Designing a minibinder for the flagellar chaperone FliS

A tryptophan, the only one in the target, sits among the leucines, isoleucines and valines of a largely helical binding site on FliS, a flagellar secretion chaperone from Nitrospirota. The binder is a 77-residue protein with four helices. All structures and binding effects described here are computed predictions, not measurements.

Target sequence: MTNHSGANPYQHDQISSADPVELIVLLYDGAIQRIKYASQEMVKGNHLASGIALYRALAILAELRKSLNMQDGGEVAVNLDRLYLFMHEELVKGNLERKPERLDKVLPMLSDFREAWVEIANQAKTAAAAAASAARAGAAAYRGASEPAGLAIKA

Starting binder: SDEEEMALELYRQLLRQKAKRYGIDLTEEDIDAILEALGPEEIVKRVKELIPEALNSPEIRKALGKHISKLFKKWLD

Structure prediction before any mutation:
């Protein structure tokens, strides 16, 4: 019996409710990996492989920028947008000019950004672990109520 | 598509990380079943919804503010 889809609402809630910051970290890792690869391939003269990898990294940055709420996000959202724009512009220029040093300049910027998100992800994991512990205690009570034939609301 | 493939891989990694964090025994077969049950369109939707949730959360924005100010000063000032 390997079907876990939809059958356990407890696990589904835990997975879906606490992942936003972890996804951002994974997106940064994806962008960093692609930019590193693009720089290496550019140095080798493999401009097709470099360009494909950069396109995918640029798509990640574009999605991050597109998702910002500039109306209600305040100074942080504006500053995030400007940082993403700067990185995006450097990658585009590096690709057009075939200058791996422009790509390499973006890597420490992304790494610094990633570290900030990792710290926030760790804080969210601590809060989620406390909530999950409380939910696990409640789920144990719920599972006991739903596993025996004596469903209180139906009895 | 490239978007679907990326979203599937991201969601798979999120499931692994969350299972590890909560001590849930989730095999690769379990993950495959979850991904198949949701389907690629739903997974893309969920992945895309998580991005603005993280970026625009007031609590996350407050925690991020000092980091962003430091990064701005370091790289753009």
């Amino acid at each position: 019996m390997t079907n876990h889809s939809g059958a356990n609402p407890y696990q589904h809630d835990q997975i879906s409710s606490a992942d936003p910051v972890e996804l951002i970290v994974l997106l940064y890792d994806g962008a960093i990996q692609r930019i590193k690869y693009a720089s290496q391939e550019m140095v080798k003269g493999n401009h097709l492989a470099s360009g494909i990898a950069l396109y995918r990294a640029l798509a990640i940055l574009a999605e991050l920028r597109k998702s910002l709420n500039m109306q209600d996000g305040g100074e942080v959202a504006v500053n995030l947008d400007r940082l993403y724009l700067f990185m995006h512009e450097e990658l585009v220029k590096g690709n057009l000019e075939r200058k791996p040093e422009r790509l390499d300049k973006v890597l420490p910027m992304l790494s610094d950004f990633r570290e900030a998100w990792v710290e926030i992800a760790n804080q969210a994991k601590t809060a989620a672990a406390a909530a999950a512990s409380a939910a696990r205690a409640g789920a144990a009570a719920y599972r006991g109520a739903s596993e025996p034939a004596g469903l209180a609301i139906k009895a | 598509s490239d978007e679907e493939e990326m979203a599937l891989e991201l969601y798979r990694q999120l499931l692994r990380q969350k299972a590890k964090r909560y001590g849930i025994d989730l095999t690769e077969e379990d993950i495959d079943a979850i991904l198949e049950a949701l389907g690629p369109e739903e997974i893309v939707k969920r992945v895309k919804e998580l991005i603005p949730e993280a970026l625009n959360s007031p609590e996350i924005r407050k925690a991020l503010g000092k980091h962003i100010s430091k990064l701005f000063k370091k790289w753009l000032d």

At the start, binder helix 1 lies along target Asp19, Glu22, Leu23 and Leu26. Helix 3 covers target Pro20, Ile24 and Ser67 and reaches the tryptophan, Trp117, while helix 4 runs past it toward target Asp112 and Phe113. Every mutation is in the binder, and each mutant is built on and compared with the working design, the best one so far.

1. With L50M, A63K and H67K, does the binder become less sticky toward the target? No, it is predicted to become stickier. In helix 4, the new Lys67 forms a salt bridge with target Glu119, while binder Met50 and Lys63 keep their predecessors' partners. The added charge pair may help, but the pose shifts and no mutation is tested alone. All three enter the working design.

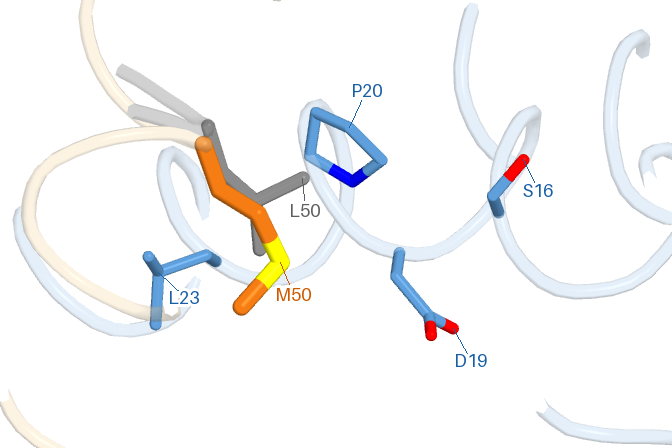
L50M beside target Asp19, Pro20 and Leu23, with the old side chain gray, the new one orange and target residues blue. Each close-up shows one of several predicted models, with close polar atoms joined by dashes; the text counts only contacts that most of the models share.

2. True or false: with L10F, I51Y and W75Y, the binder no longer binds as well as the working design? True, predicted binding is far weaker. Binder Phe10 leaves target Leu23 and reaches Gly30 and Ile60. Binder Tyr51 trades target Ile24 for Leu23 and hydrogen-bonds to Glu63, and binder Tyr75 keeps a hydrogen bond to target Asp112. Two new rings beside target Leu27 may crowd the interface and explain the shifted pose. The mutant is dropped.

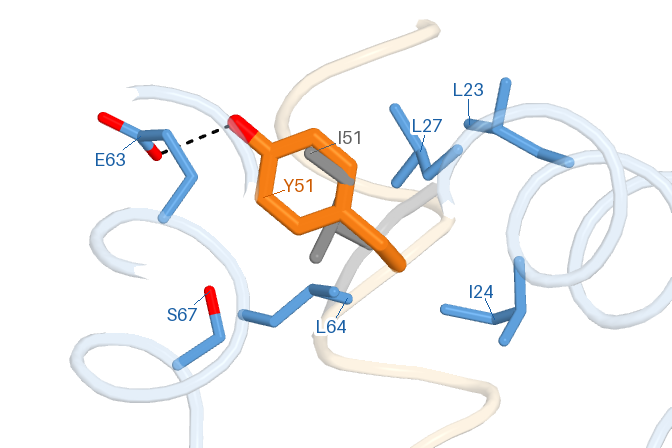
I51Y among target Leu23, Ile24, Leu27 and Glu63.

3. Which binds more tightly, the mutant carrying G23V and I24Y or the working design? Neither, as they look equivalent in the model. Both mutations lie in the loop after helix 1. Binder Tyr24 finds target Ile15, where isoleucine had no lasting partner, and position 23 still makes no stable contact. The extra contact brings no apparent benefit, and neither mutation is kept.

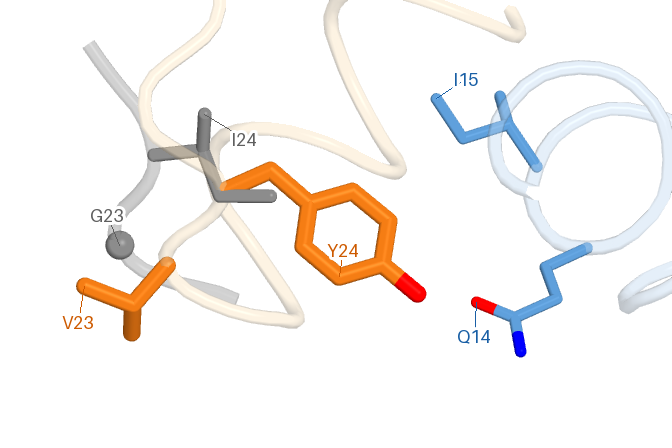
G23V and I24Y near target Gln14 and Ile15, with the old binder laid onto the new pose.

4. Do R21M and M50Y make a better, worse or equivalent binder? A worse one, by prediction. Replacing Arg21 in helix 1 removes its salt bridge with target Glu22, though it also ends a close approach of like charges at target Lys125. Binder Tyr50 exchanges target Asp19 for Ala18. The lost bridge is a plausible cost, but the bulkier tyrosine could contribute. Both are discarded.

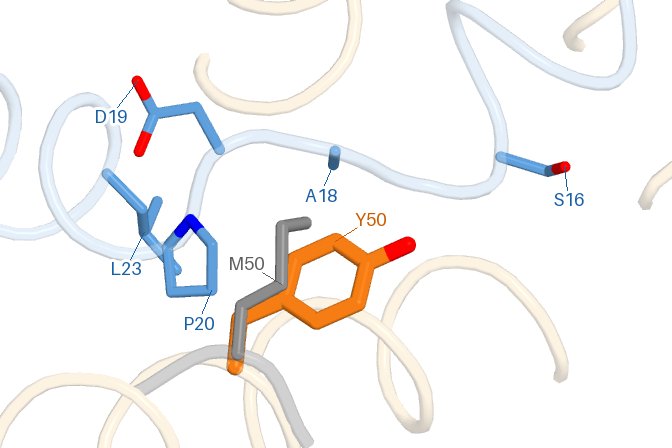
M50Y with target Ala18, Asp19, Pro20 and Leu23.

5. What is the binding outcome of K18R with L71M? A predicted reduction. Lys18 in helix 1 pairs with target Asp19, whereas arginine pairs with target Glu22 and hydrogen-bonds to the backbone of Gln14 and Ile15. Binder Met71 keeps the leucine's neighbours, and the pose shifts. Additional hydrogen bonds need not improve a design, and this mutant is set aside.

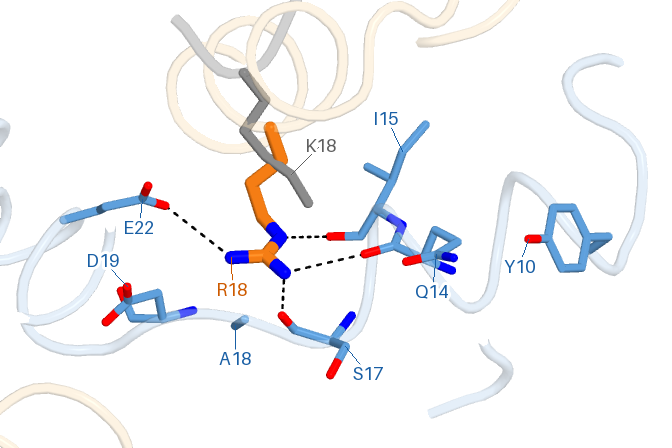
K18R near target Gln14, Ile15, Asp19 and Glu22.

6. Would L10F with K18L be a step backward? Yes, modelled binding worsens sharply. Binder Phe10 loses target Leu23 and Leu26, keeping Leu27 and adding Ile60, while the uncharged binder Leu18 cannot form the salt bridge to target Asp19. Helix 1 seems to lose a hydrophobic fit and a charge pair together, so their costs cannot be separated. The working design stands.

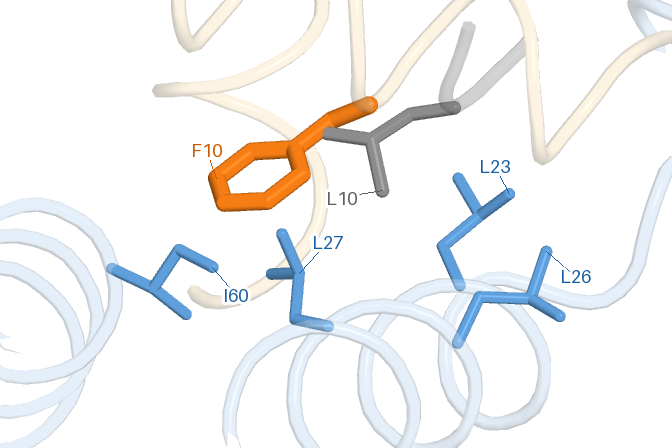
L10F among target Leu23, Leu26, Leu27 and Ile60.

7. Do L38I and I68L loosen the binder's hold on the target? No, the computed hold is tighter. Position 38, in helix 2, has no lasting target contact before or after, and Leu68 in helix 4 meets target Leu80 and Phe113 as isoleucine did. The pose shifts, bringing binder Phe72 away from target Arg82 and onto that same hydrophobic pair. Better nonpolar packing may explain the gain, and both mutations are carried forward.

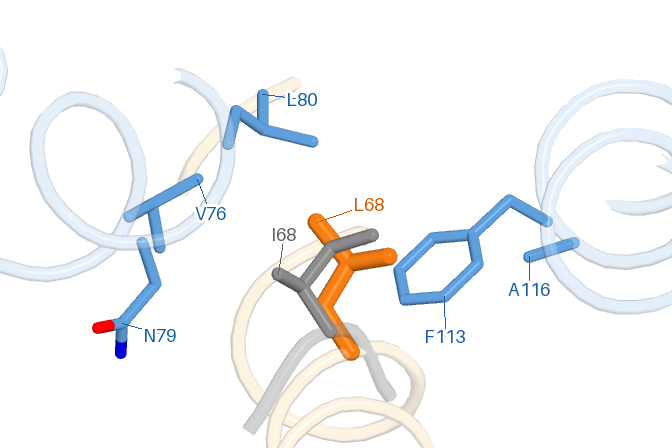
I68L beside target Val76, Leu80 and Phe113.

8. True or false: I24V and P52R leave the binder weaker than the working design? False, it is predicted to bind better. Val24 in the binder's loop rests against target His12, where isoleucine had no regular contact. Arg52 in helix 3 touches target Ser67, as proline did. Either the loop contact or the removal of a helical proline might help, and both mutations join the working design.

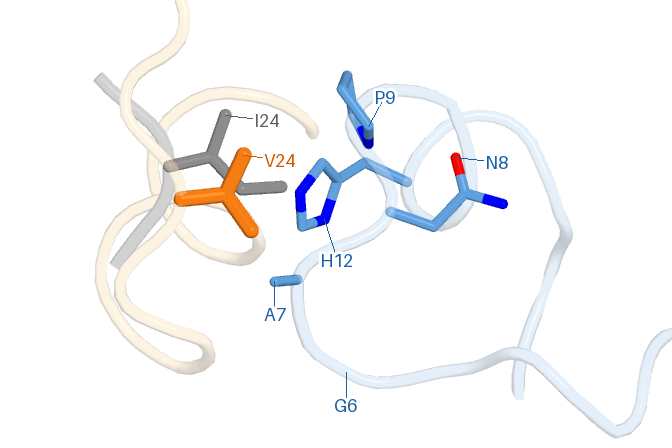
I24V near target Pro9 and His12.

9. Between the working design and a mutant with D2N, A19R and L76F, which binds more tightly? Neither has a predicted edge. Binder Asn2 gives up the aspartate's salt bridge to target Arg56 and hydrogen bond to Tyr55. Binder position 76 moves from target Asn79 and Arg82 to the greasier Phe86 and Met109, while binder Arg19 finds no partner. Losses and gains may cancel, and nothing is kept.

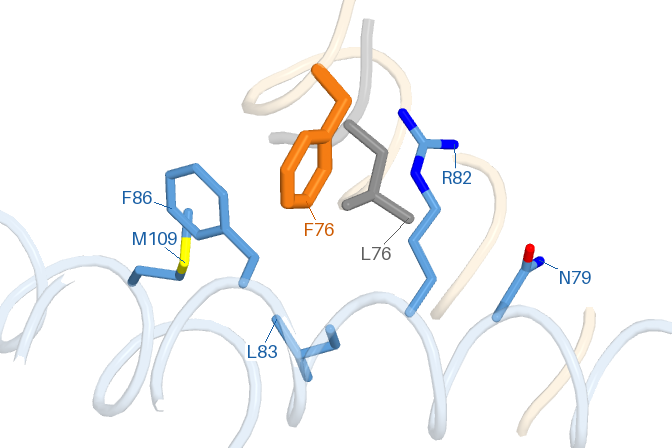
L76F with target Asn79, Arg82, Phe86 and Met109.

10. Is the binder better, worse or equivalent with K18R and A19G? Worse, in the model. Binder Lys18 bonds to the backbone of target Gln14 and pairs with Asp19, but arginine here only grazes them. Binder position 19 stays off the target, although glycine could make helix 1 less stable. Either effect could be responsible, and both mutations are dropped.

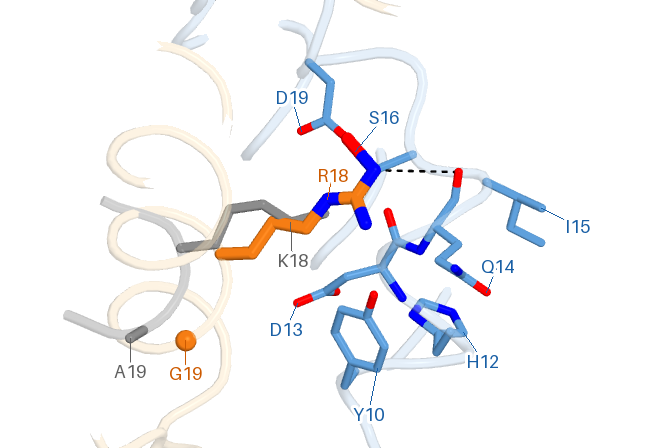
K18R and A19G near target Gln14, Ile15 and Asp19.

11. What happens to binding with K18R, V24I and K67H? It is predicted to fall. Binder His67 lacks the lysine's salt bridge to target Glu119, and binder Ile24 meets target Ile15 instead of His12. This time binder Arg18 bridges to both target Asp19 and Glu22, so a lost Asp19 pairing cannot explain every K18R result. Reversing two retained mutations may be part of the cost. The working design is unchanged.

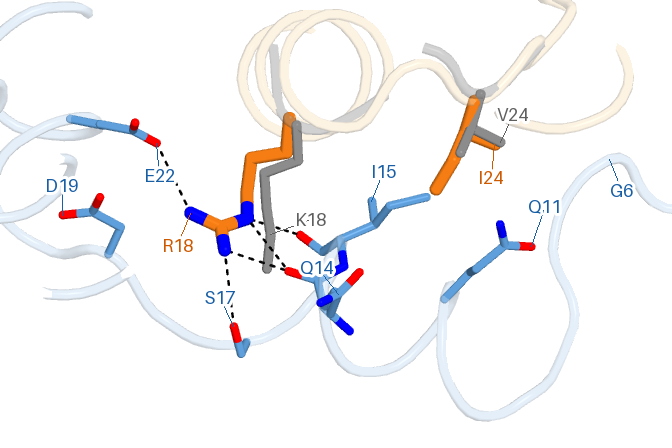
K18R and V24I with target Gln14, Ile15, Asp19 and Glu22.

12. Would Q17K with L71A set the binder back? No, the prediction is more like standing still. Binder Lys17 only brushes target Leu26, on which glutamine rested, and the small binder Ala71 keeps target Phe113 but loses Asp112. New contacts elsewhere, including binder Ala54 and Ile60 against target Trp117, may compensate. The pair is tolerated but not adopted.

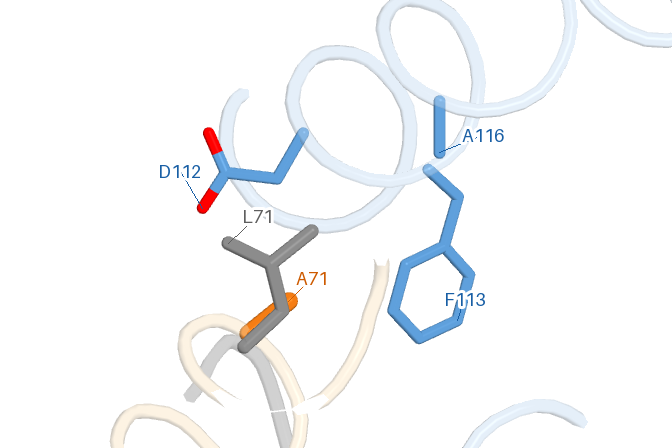
L71A beside target Asp112, Phe113 and Ala116.

13. With K18R and R61Q, is the binder less sticky? Yes, it is expected to be. Binder Arg18 takes target Glu22 as its salt-bridge partner in place of Asp19. In helix 4, Gln61 keeps target Val76 but loses Gly73. Arginine at position 18 again accompanies a decline, which casts suspicion on it without isolating it. Neither mutation is retained.

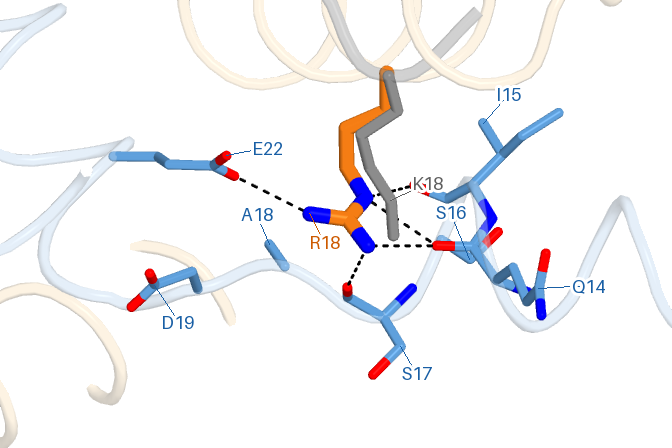
K18R among target Gln14, Ile15, Ser17, Asp19 and Glu22.

14. True or false: with L10I, V24L and I38N, binding falls short of the working design? True, and by a wide predicted margin. Binder Ile10 touches the same target leucines as before, Leu24 loses target His12, and Asn38 loses a faint contact with target Asp13. These contacts hardly explain so large a drop. A beta-branched residue in helix 1 or a polar one in helix 2 might disturb the binder's own fold. The mutant is discarded.

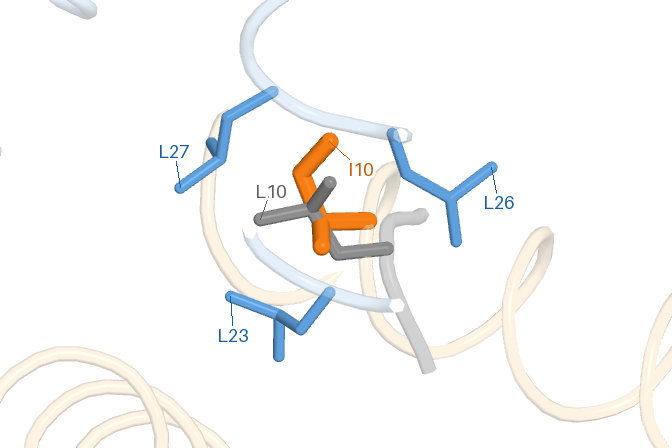
L10I against target Leu23, Leu26 and Leu27.

15. Which holds the target more tightly, the mutant with K18R and F72E or the working design? The working design, by far, in the model. Binder Phe72 lies against target Asn79, Leu80 and Phe113, whereas glutamate keeps only Asn79. Binder Arg18 again turns to target Glu22. The drop exceeds those of the earlier K18R mutants, suggesting that a charge suits this hydrophobic patch poorly. Neither is kept.

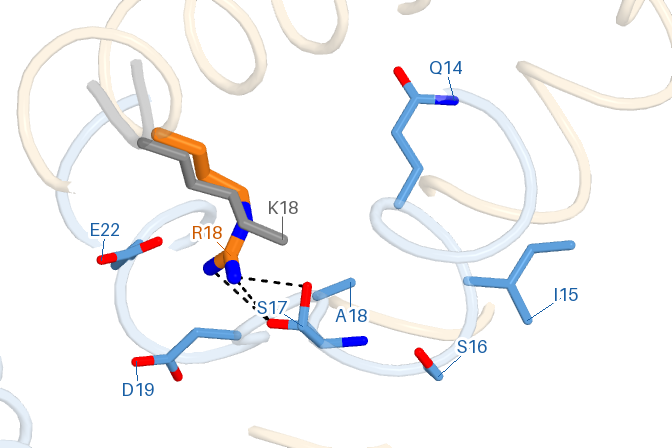
K18R near target Ser17, Asp19 and Glu22.

16. How do I51F, I60W and L76E rate: better, worse or equivalent? Far worse, by prediction. Beforehand, binder Ile51 sits against target Ile24 and Leu27, Ile60 skims target Val21 and Trp117, and Leu76 meets target Asn79 and Arg82. The mutant cannot be placed reliably on the target, so its contacts are unknown and crowding by the larger rings is only a guess. All three are dropped.

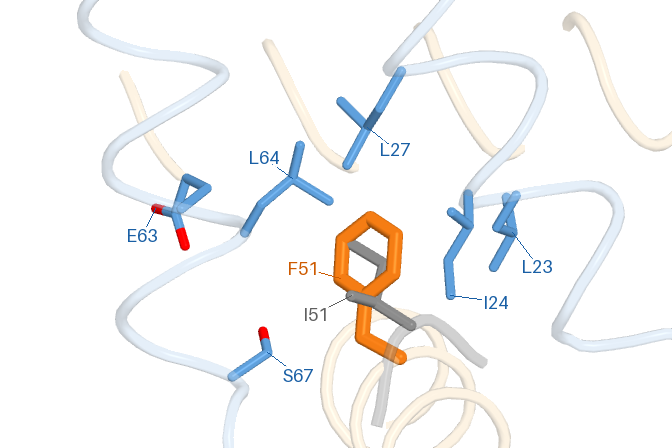
I51F with target Ile24, Leu27, Glu63 and Ser67.

17. What do L14D and L71M do to binding? They bring a large computed reduction. Binder Leu14 touches target Asp19, while aspartate puts a negative charge near target Glu22, and binder Lys18 loses its salt bridge too. Binder Met71 retains the leucine's partners. Repulsion from this acidic stretch is the likelier cause, though methionine is not cleared. The working design stays.

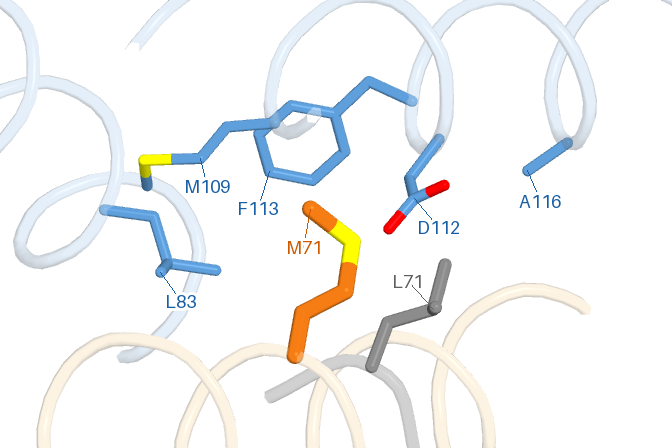
L71M near target Met109, Asp112 and Phe113.

18. Would L26I, L55Q and K67H be a step backward? Yes, predicted binding worsens. Leu55 in helix 3 nestles among target Ile24, Leu64, Leu68 and Trp117. Glutamine loses target Ile24 but hydrogen-bonds to Ser67, Tyr84 and the Leu64 backbone, which may not repay the cost of burying a polar group. The salt bridges from binder positions 67 and 18 also vanish, and loop position 26 loses its light touch on target His12. The mutant is set aside.

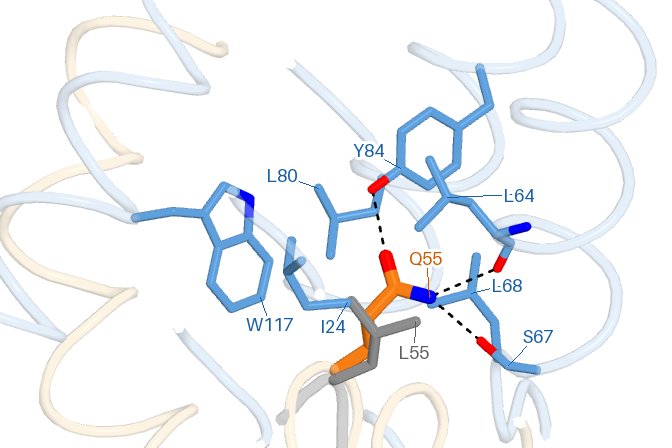
L55Q among target Ile24, Leu64, Ser67, Tyr84 and Trp117.

The best design overall is mutant 8, which carries I24V, L38I, L50M, P52R, A63K, H67K and I68L. It is predicted to bind far better than the starting binder, with a confidently modelled interface.

Final binder: SDEEEMALELYRQLLRQKAKRYGVDLTEEDIDAILEAIGPEEIVKRVKEMIREALNSPEIRKKLGKKLSKLFKKWLD

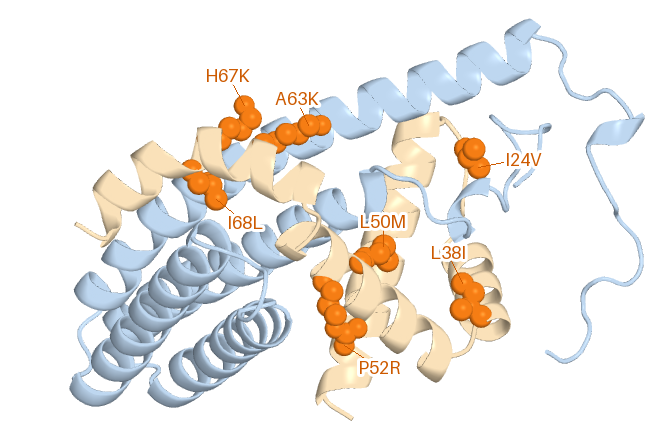
The whole final complex, with the target pale blue, the binder pale orange and side chains that differ from the start as orange spheres.

The predictions favor a hydrophobic interface flanked by complementary charges, although every mutant combines changes, so single-position preferences are inferences. Aliphatic side chains suit the centre: binder Leu10 against target Leu23, Leu26 and Leu27, binder Ile51 against target Ile24 and Leu27, and binder Leu55 and Leu64 against target Trp117. Along helix 4, Leu68, Phe72 and Trp75 gather around target Phe113, and in the loop, valine at position 24 reaches target His12.

At the edges, the predictions favor positive binder residues facing the target's acids: Lys18 with Asp19, Arg21 with Glu22, Lys67 with Glu119 and the unvaried Lys74 with Asp112. They argue against aromatic rings at binder positions 10 and 51, acids at 14 and 72, polar replacements at 38 and 55, and exchanging Lys18, even for arginine.